The target is a tetratricopeptide repeat family protein from Fusobacterium, or possibly one domain of it. Its site is mostly helical and has two kinds of surface: an acidic stretch around D45, F46 and D49, and a largely hydrophobic patch formed by M61, L65, N73, F76, L77 and L80, with E70 on a nearby loop.

Target sequence: MILFKEKYRKKPLKYDISYATNIILLKGQKLKREGKYEEAQKIYDFILDYDGASGILYIAMAKNLACNMEYDNAIFLFQLANQACLDENRIQDENCLYHIQQLTNRESMGKENFLRYMKSIAGNPNYKFPY

The binder is an antibody Fv, with residues numbered sequentially along each chain rather than by an antibody scheme.

Starting design: VH: EVQLVESGGGLIQPGGSLRLSCAASGLPIRFFWMSWVRQAPGKGLEWVSVILTMGKTEYADSVKGRFTISRDNSKNTLYLQMNSLRAEDTAVYYCARSRRRANSWGQGTLVTVSS VL: DIQMTQSPSSLSASVGDRVTITCQASQDIRHRLNWYQQKPGKAPKLLIYDASSLQTGVPSRFSGSGSGTDFTFTISSLQPEDIATYYCQQRLEVPRTFGQGTRLEIK

Computed backbone of the complex, before any changes:
Amino acid sequence: MILFKEKYRKKPLKYDISYATNIILLKGQKLKREGKYEEAQKIYDFILDYDGASGILYIAMAKNLACNMEYDNAIFLFQLANQACLDENRIQDENCLYHIQQLTNRESMGKENFLRYMKSIAGNPNYKFPY
Amino acid sequence: EVQLVESGGGLIQPGGSLRLSCAASGLPIRFFWMSWVRQAPGKGLEWVSVILTMGKTEYADSVKGRFTISRDNSKNTLYLQMNSLRAEDTAVYYCARSRRRANSWGQGTLVTVSS
Amino acid sequence: DIQMTQSPSSLSASVGDRVTITCQASQDIRHRLNWYQQKPGKAPKLLIYDASSLQTGVPSRFSGSGSGTDFTFTISSLQPEDIATYYCQQRLEVPRTFGQGTRLEIK
């Protein structure tokens, strides 16, 4: 029987996203959908410190930051995520580039269009800008 | 482009206190482990301290209880509070991003502890 | 604490030579080892991380290998700008100790 870690290991033991880490990541995403962005950030900081960085984690962090109107930090993390996804699978993650484009152009797209985008990344059709 | 700029070094008497600062630009430090590394004149590199993204801190045994690493994410600045300074603390102090790789280093600031 | 022992302490070589520096850890550190270059009066610069991964922008003449306790840093063809002191650092545990350094000079 081939161990799961060995089957998917393309570099010497740099990163493994454990089953437990994936469960904790989902808790962070749920908190984000509920508008609890500071609590979600604590979950993501925990994963960074005790398990490590990954493209998936950077995407989750970036979406959470964007929902909390930290747009420049979100763009930065999407750039990190894009590079991490390239390193992990050798294919550029088009979702990261799309998010960078949307956030960069947020002022020119108009409030209604940007809100529609933000509802999508919040995973919440009731998302409202935290004024 | 990432820049880390240390400041606050100088001449201090044994038993004194000093606070070092590391101002970061091009790098939002809140997302990275940040560390201090020192180098005594003519000697090798010595790891001193690290602060994790959640704020947990770690120290070399030689500085535990005397040094405190901290940061202010809103100012994008890392600090090292050094108390009860000793002659053996004389060194150039570097700040660095250091989780997996310390690929961003400051220029260093000199601390001299001498009576 | 994990002790890191570099060999040799100093080294003199000609341009074009293959240069090898070794680093030995006092216990198994897996692949958690970095190599740094430090030129006089400058901050250290990361060359190799995780024993064998080349940092972005570092010339391909630099390489690293090893795992466990024994690690090797190689310059395949020494250049004049490679005059520096080289350090290994383990990242398995705190304190993240450095080797004592290897001073490299050109003949």

At the start, CDR-H1 covers the hydrophobic patch with VH P28, F31 and F32, while VH R30 pairs with target E70. VH W33 and the CDR-H2 residues L52, T53 and M54 gather around target D49. Every structure and outcome here comes from a structural model, so the effects are plausible predictions that have not been measured. Each step mutates the baseline, meaning the best design so far, and is compared with it.

The first step is VH T53->N. This CDR-H2 threonine rests against target D45 and hydrogen bonds to D49 through both its backbone and its side chain. The variant is predicted to bind better and becomes the baseline. Asparagine keeps the backbone bond and gives up the side-chain one, but now packs against target L48 and D49 as well as D45. A snug fit may matter more here than the hydroxyl's hydrogen bond.

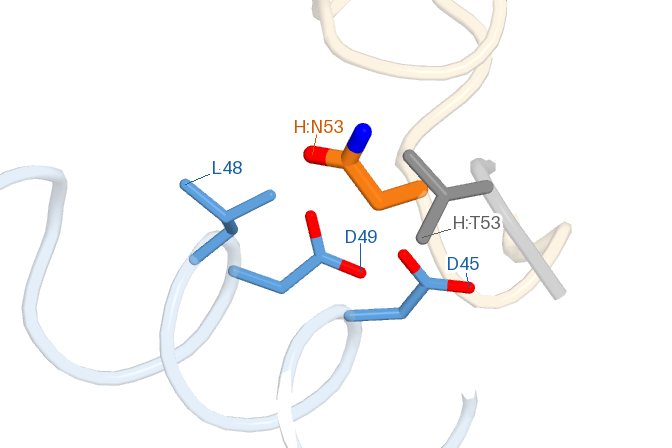
VH T53->N with target D45, L48 and D49, showing the old side chain in gray, the new one in orange and the target's residues in blue. Throughout, dashed lines are the polar contacts of just the one model drawn; only those that persist from model to model count as bonds in the text.

Next door, VH M54->R replaces a methionine that lies against target D45 and F46 and bonds to D49 through its backbone. It ranks far worse, and the model cannot place the antibody with confidence. A positive charge looks attractive beside aspartates, but the bulky guanidinium group is probably a poor substitute for a nonpolar tip against F46. Methionine stays.

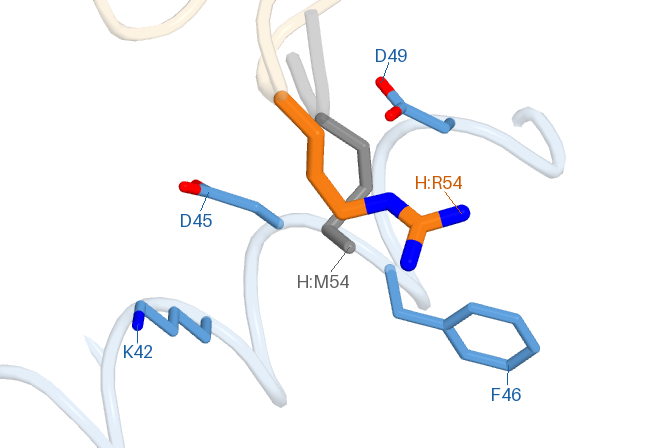
VH M54->R with target K42, D45, F46 and D49.

VL E93->W/R96->H changes CDR-L3, where E93 only grazes target K7 and R96 has no lasting contact. The pair scores far below the baseline, with no reliable binding mode, and is dropped. The original contacts do not explain this, and neither mutation can be blamed separately.

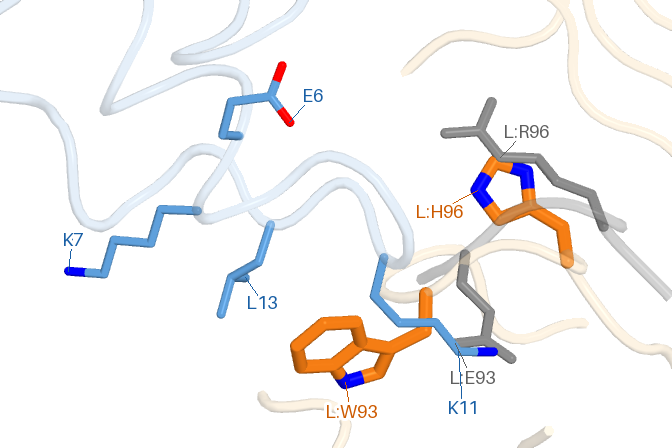
VL E93->W/R96->H with target E6, K7, K11 and L13.

In CDR-H1, VH F32->L swaps out a ring that sits on target F76 and L80. The design is predicted to bind much more weakly, and its position on the target becomes uncertain. Leucine is still hydrophobic, so the patch seems to need something more specific, perhaps the flat face and reach of phenylalanine.

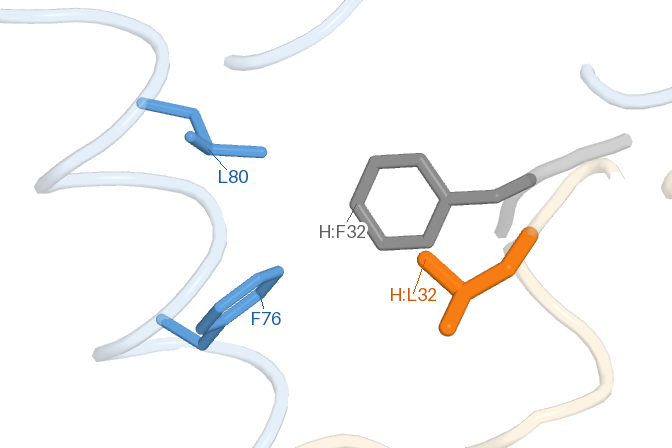
VH F32->L, overlaid on the baseline pose, with target F76 and L80.

The next step spans both chains: VH L52->K/VL T56->R. VH L52 packs against target D49, while VL T56, in CDR-L2, makes no consistent contact. Together they are computed to be favorable, and both enter the baseline. VL R56 reaches a further part of the target, lying along Q83 and forming a salt bridge with D87. VH K52 only brushes D49, and the packing on that aspartate shifts from VH N53 to VH M54. The new salt bridge is an appealing explanation, though the lysine also adds positive charge near an acidic surface, and the credit cannot be divided.

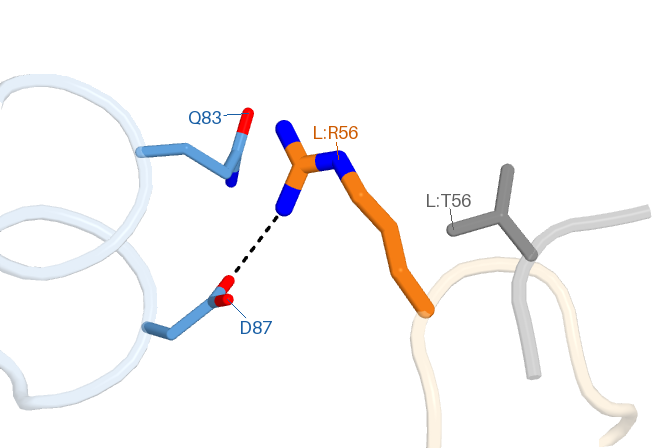
VL T56->R with target Q83 and D87.

VH F32->A returns to the ring on target F76 and L80, this time trimming it to a methyl group. The result ranks far below the baseline and yields no trustworthy complex. Alanine presumably leaves a gap over the patch, which fits the idea that the ring's size and shape matter.

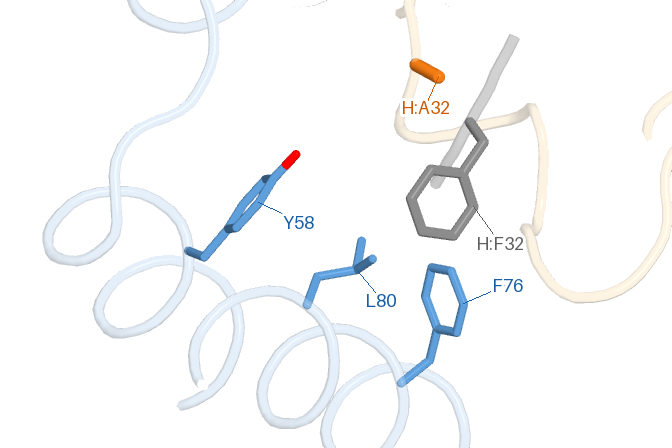
VH F32->A with target Y58, F76 and L80.

VL H31->N alters a CDR-L1 residue with no stable contact to the target. This design scores above the baseline and takes its place. The asparagine makes no stable contact either, and the differences appear in CDR-H3: VH R99 gains a hydrogen bond to the backbone of target D49, while VH R101 loses a salt bridge with D87. The effect may be an indirect adjustment of the loops, but the contacts do not show why the trade would help.

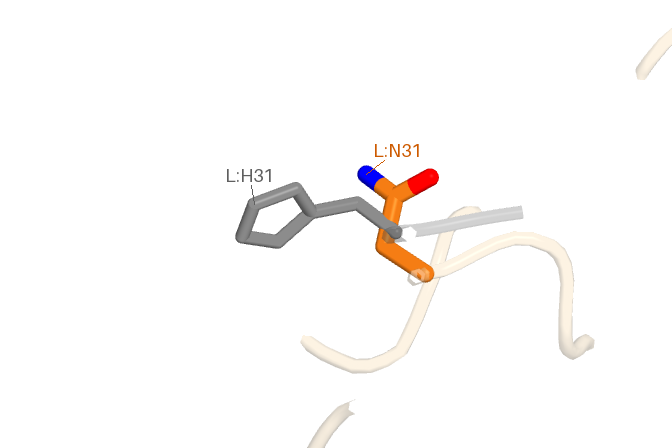
VL H31->N, with no target residue near enough to be drawn.

With VH N53->W, the largest side chain replaces an asparagine that packs on target D45 and L48 and holds D49 by a backbone bond. Predicted binding is far worse, and no dependable pose emerges. The position accommodates the compact threonine and asparagine, so an indole likely crowds the target helix and pushes CDR-H2 away from D49.

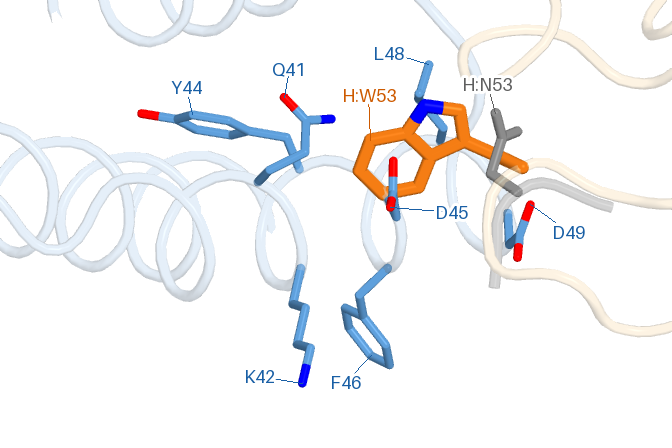
VH N53->W, overlaid on the baseline pose, with nearby target residues including D45, L48 and D49.

VH M54->Y puts an aromatic ring in place of the methionine, which now packs on target D45, F46 and D49 and retains its backbone bond to D49. The mutation is computed to be strongly unfavorable, leaving the binding mode unresolved. Tyrosine might in principle stack with F46, but taken together with arginine it suggests that this spot has little room for a bulky end group.

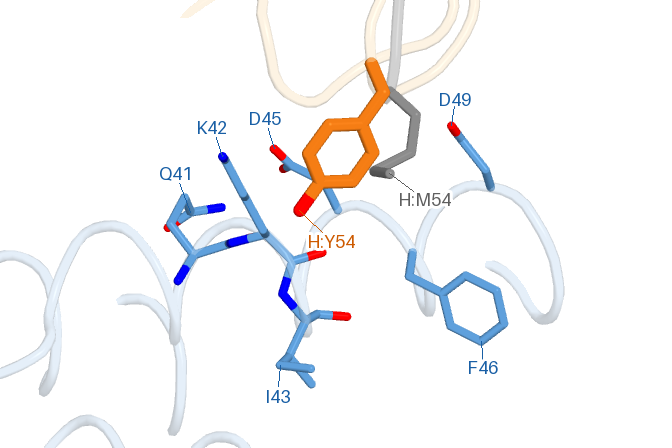
VH M54->Y, overlaid on the baseline pose, with nearby target residues including D45, F46 and D49.

Back in CDR-H1, VH F31->N replaces a ring nestled among target M61, L65, N73 and L77. The variant scores far below the baseline, and the model finds no convincing way to dock it. A small polar amide probably cannot fill this mostly hydrophobic hollow, and a possible hydrogen bond to N73 would be scant compensation.

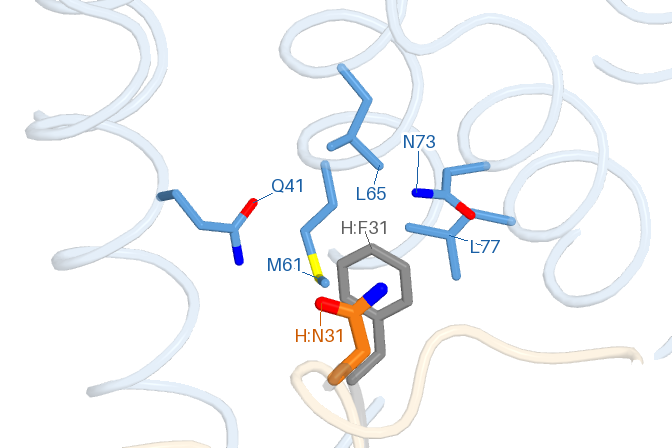
VH F31->N, overlaid on the baseline pose, with target Q41, M61, L65, N73 and L77.

VH M54->S/VL R56->T changes the methionine on target D45, F46 and D49 and restores the original threonine in place of the arginine on target Q83 and D87. It is predicted to bind more weakly, though by less than the other position 54 variants, and the baseline stands. Serine keeps the backbone bond to D49 and adds a side-chain one, but the methionine's packing is gone, and VL T56 again has no lasting contact.

The neighbors rearrange too. VH W33 trades its hydrogen bond to target D49 for one to the L48 backbone, VH R99 lets go of the D49 backbone, VH K52 packs on D49, and VH F31 picks up F76. The lost methionine packing, the lost salt bridge or both could account for the decline.

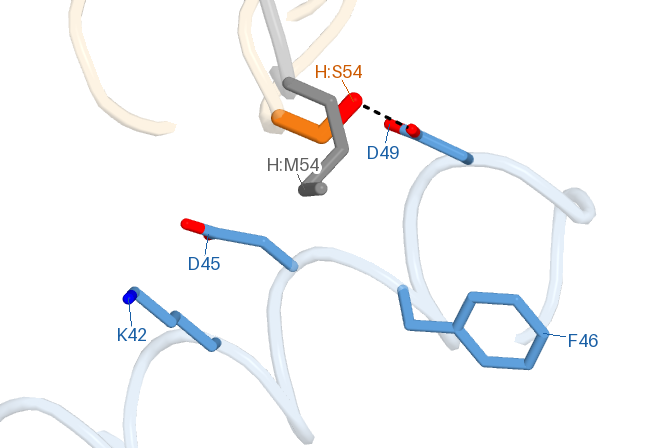
VH M54->S with target K42, D45, F46 and D49.

VH R30->T removes the CDR-H1 arginine that forms a salt bridge with target E70. The design ranks much worse and has no well-defined pose. Threonine is short and uncharged, so the likely cost is an ion pair that helps position the loop over the hydrophobic patch.

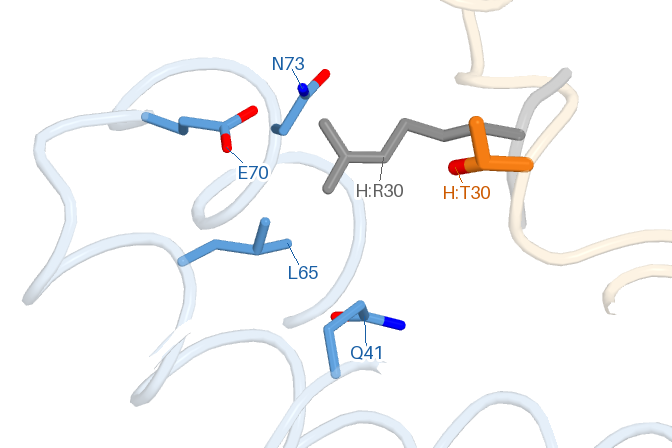
VH R30->T, overlaid on the baseline pose, with target Q41, L65, E70 and N73.

VH N53->V brings a small, branched, nonpolar side chain to the position that touches target D45 and L48 and bonds to D49 by its backbone. The model predicts tighter binding, and valine is carried forward. It preserves those contacts and restores packing on D49. Across threonine, asparagine, tryptophan and valine, the pattern suggests that position 53 needs a compact side chain that packs well, with no need for a polar group.

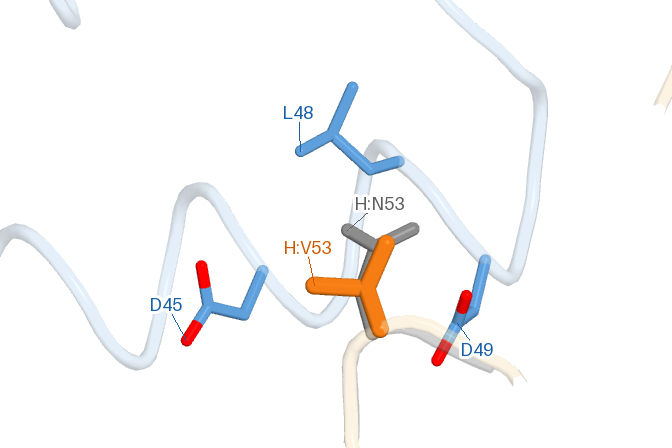
VH N53->V with target D45, L48 and D49.

VH F32->W enlarges the aromatic side chain on target F76 and L80. It is predicted to bind far worse and is not kept. Tryptophan still touches L80 but loses F76, and the adjacent VH F31 loses its contact with target N73. The bigger ring appears to unseat this part of CDR-H1. With leucine and alanine also scoring far below phenylalanine, the fit here looks narrow.

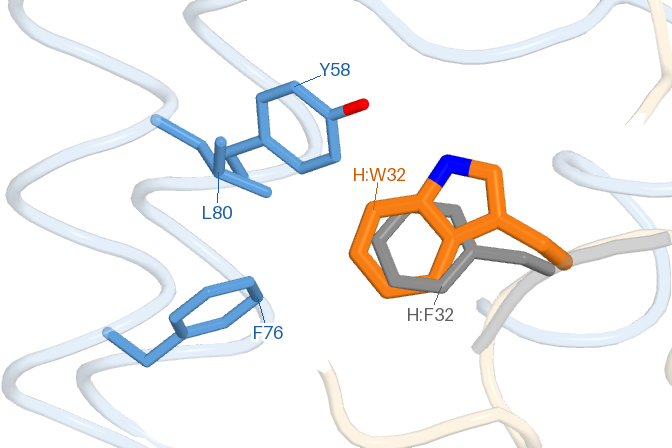
VH F32->W with target Y58, F76 and L80.

The best design overall carries VH L52->K/T53->V and VL H31->N/T56->R. It ranks far better than the starting antibody, and its interface is modelled with confidence.

Final design: VH: EVQLVESGGGLIQPGGSLRLSCAASGLPIRFFWMSWVRQAPGKGLEWVSVIKVMGKTEYADSVKGRFTISRDNSKNTLYLQMNSLRAEDTAVYYCARSRRRANSWGQGTLVTVSS VL: DIQMTQSPSSLSASVGDRVTITCQASQDIRNRLNWYQQKPGKAPKLLIYDASSLQRGVPSRFSGSGSGTDFTFTISSLQPEDIATYYCQQRLEVPRTFGQGTRLEIK

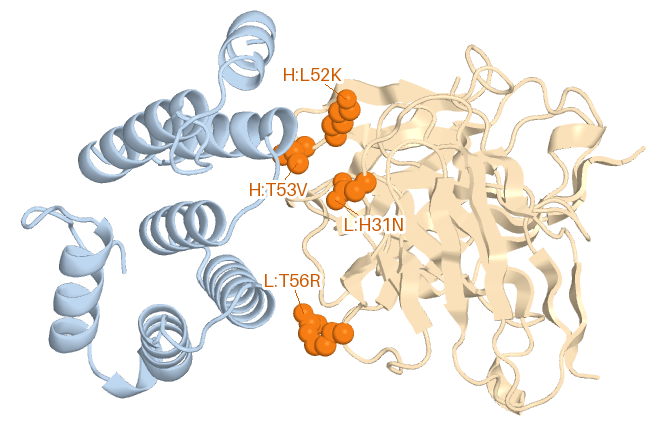
The final complex, with the target in pale blue, the binder in pale orange and the side chains that differ from the start as orange spheres.

On the target's hydrophobic patch, the predictions favor phenylalanine at both VH 31 and VH 32, the first against M61, L65, N73 and L77 and the second against F76 and L80. VH L27 and P28 add packing on F76, and an arginine at VH 30 pairs with target E70.

On the acidic stretch, they favor a compact residue such as valine at VH 53, against target D45, L48 and D49, and a slender, flexible methionine at VH 54, against D45 and F46. Target D49 is the hub for hydrogen bonds, engaging the backbone at both positions as well as VH W33, while VH R99 bonds to the L48 and D49 backbone. An arginine at VL 56 extends the interface to target Q83 and D87, although its benefit is only seen in combination with other mutations.

The predictions argue against bulky rings at VH 53 or 54, arginine at VH 54 despite the nearby acids, a small polar residue at VH 31, smaller or larger substitutes for VH F32, and removing the charge at VH 30. Residues with little or no contact also deserve care, since mutations in CDR-L1 and CDR-L3 move predicted binding in opposite directions.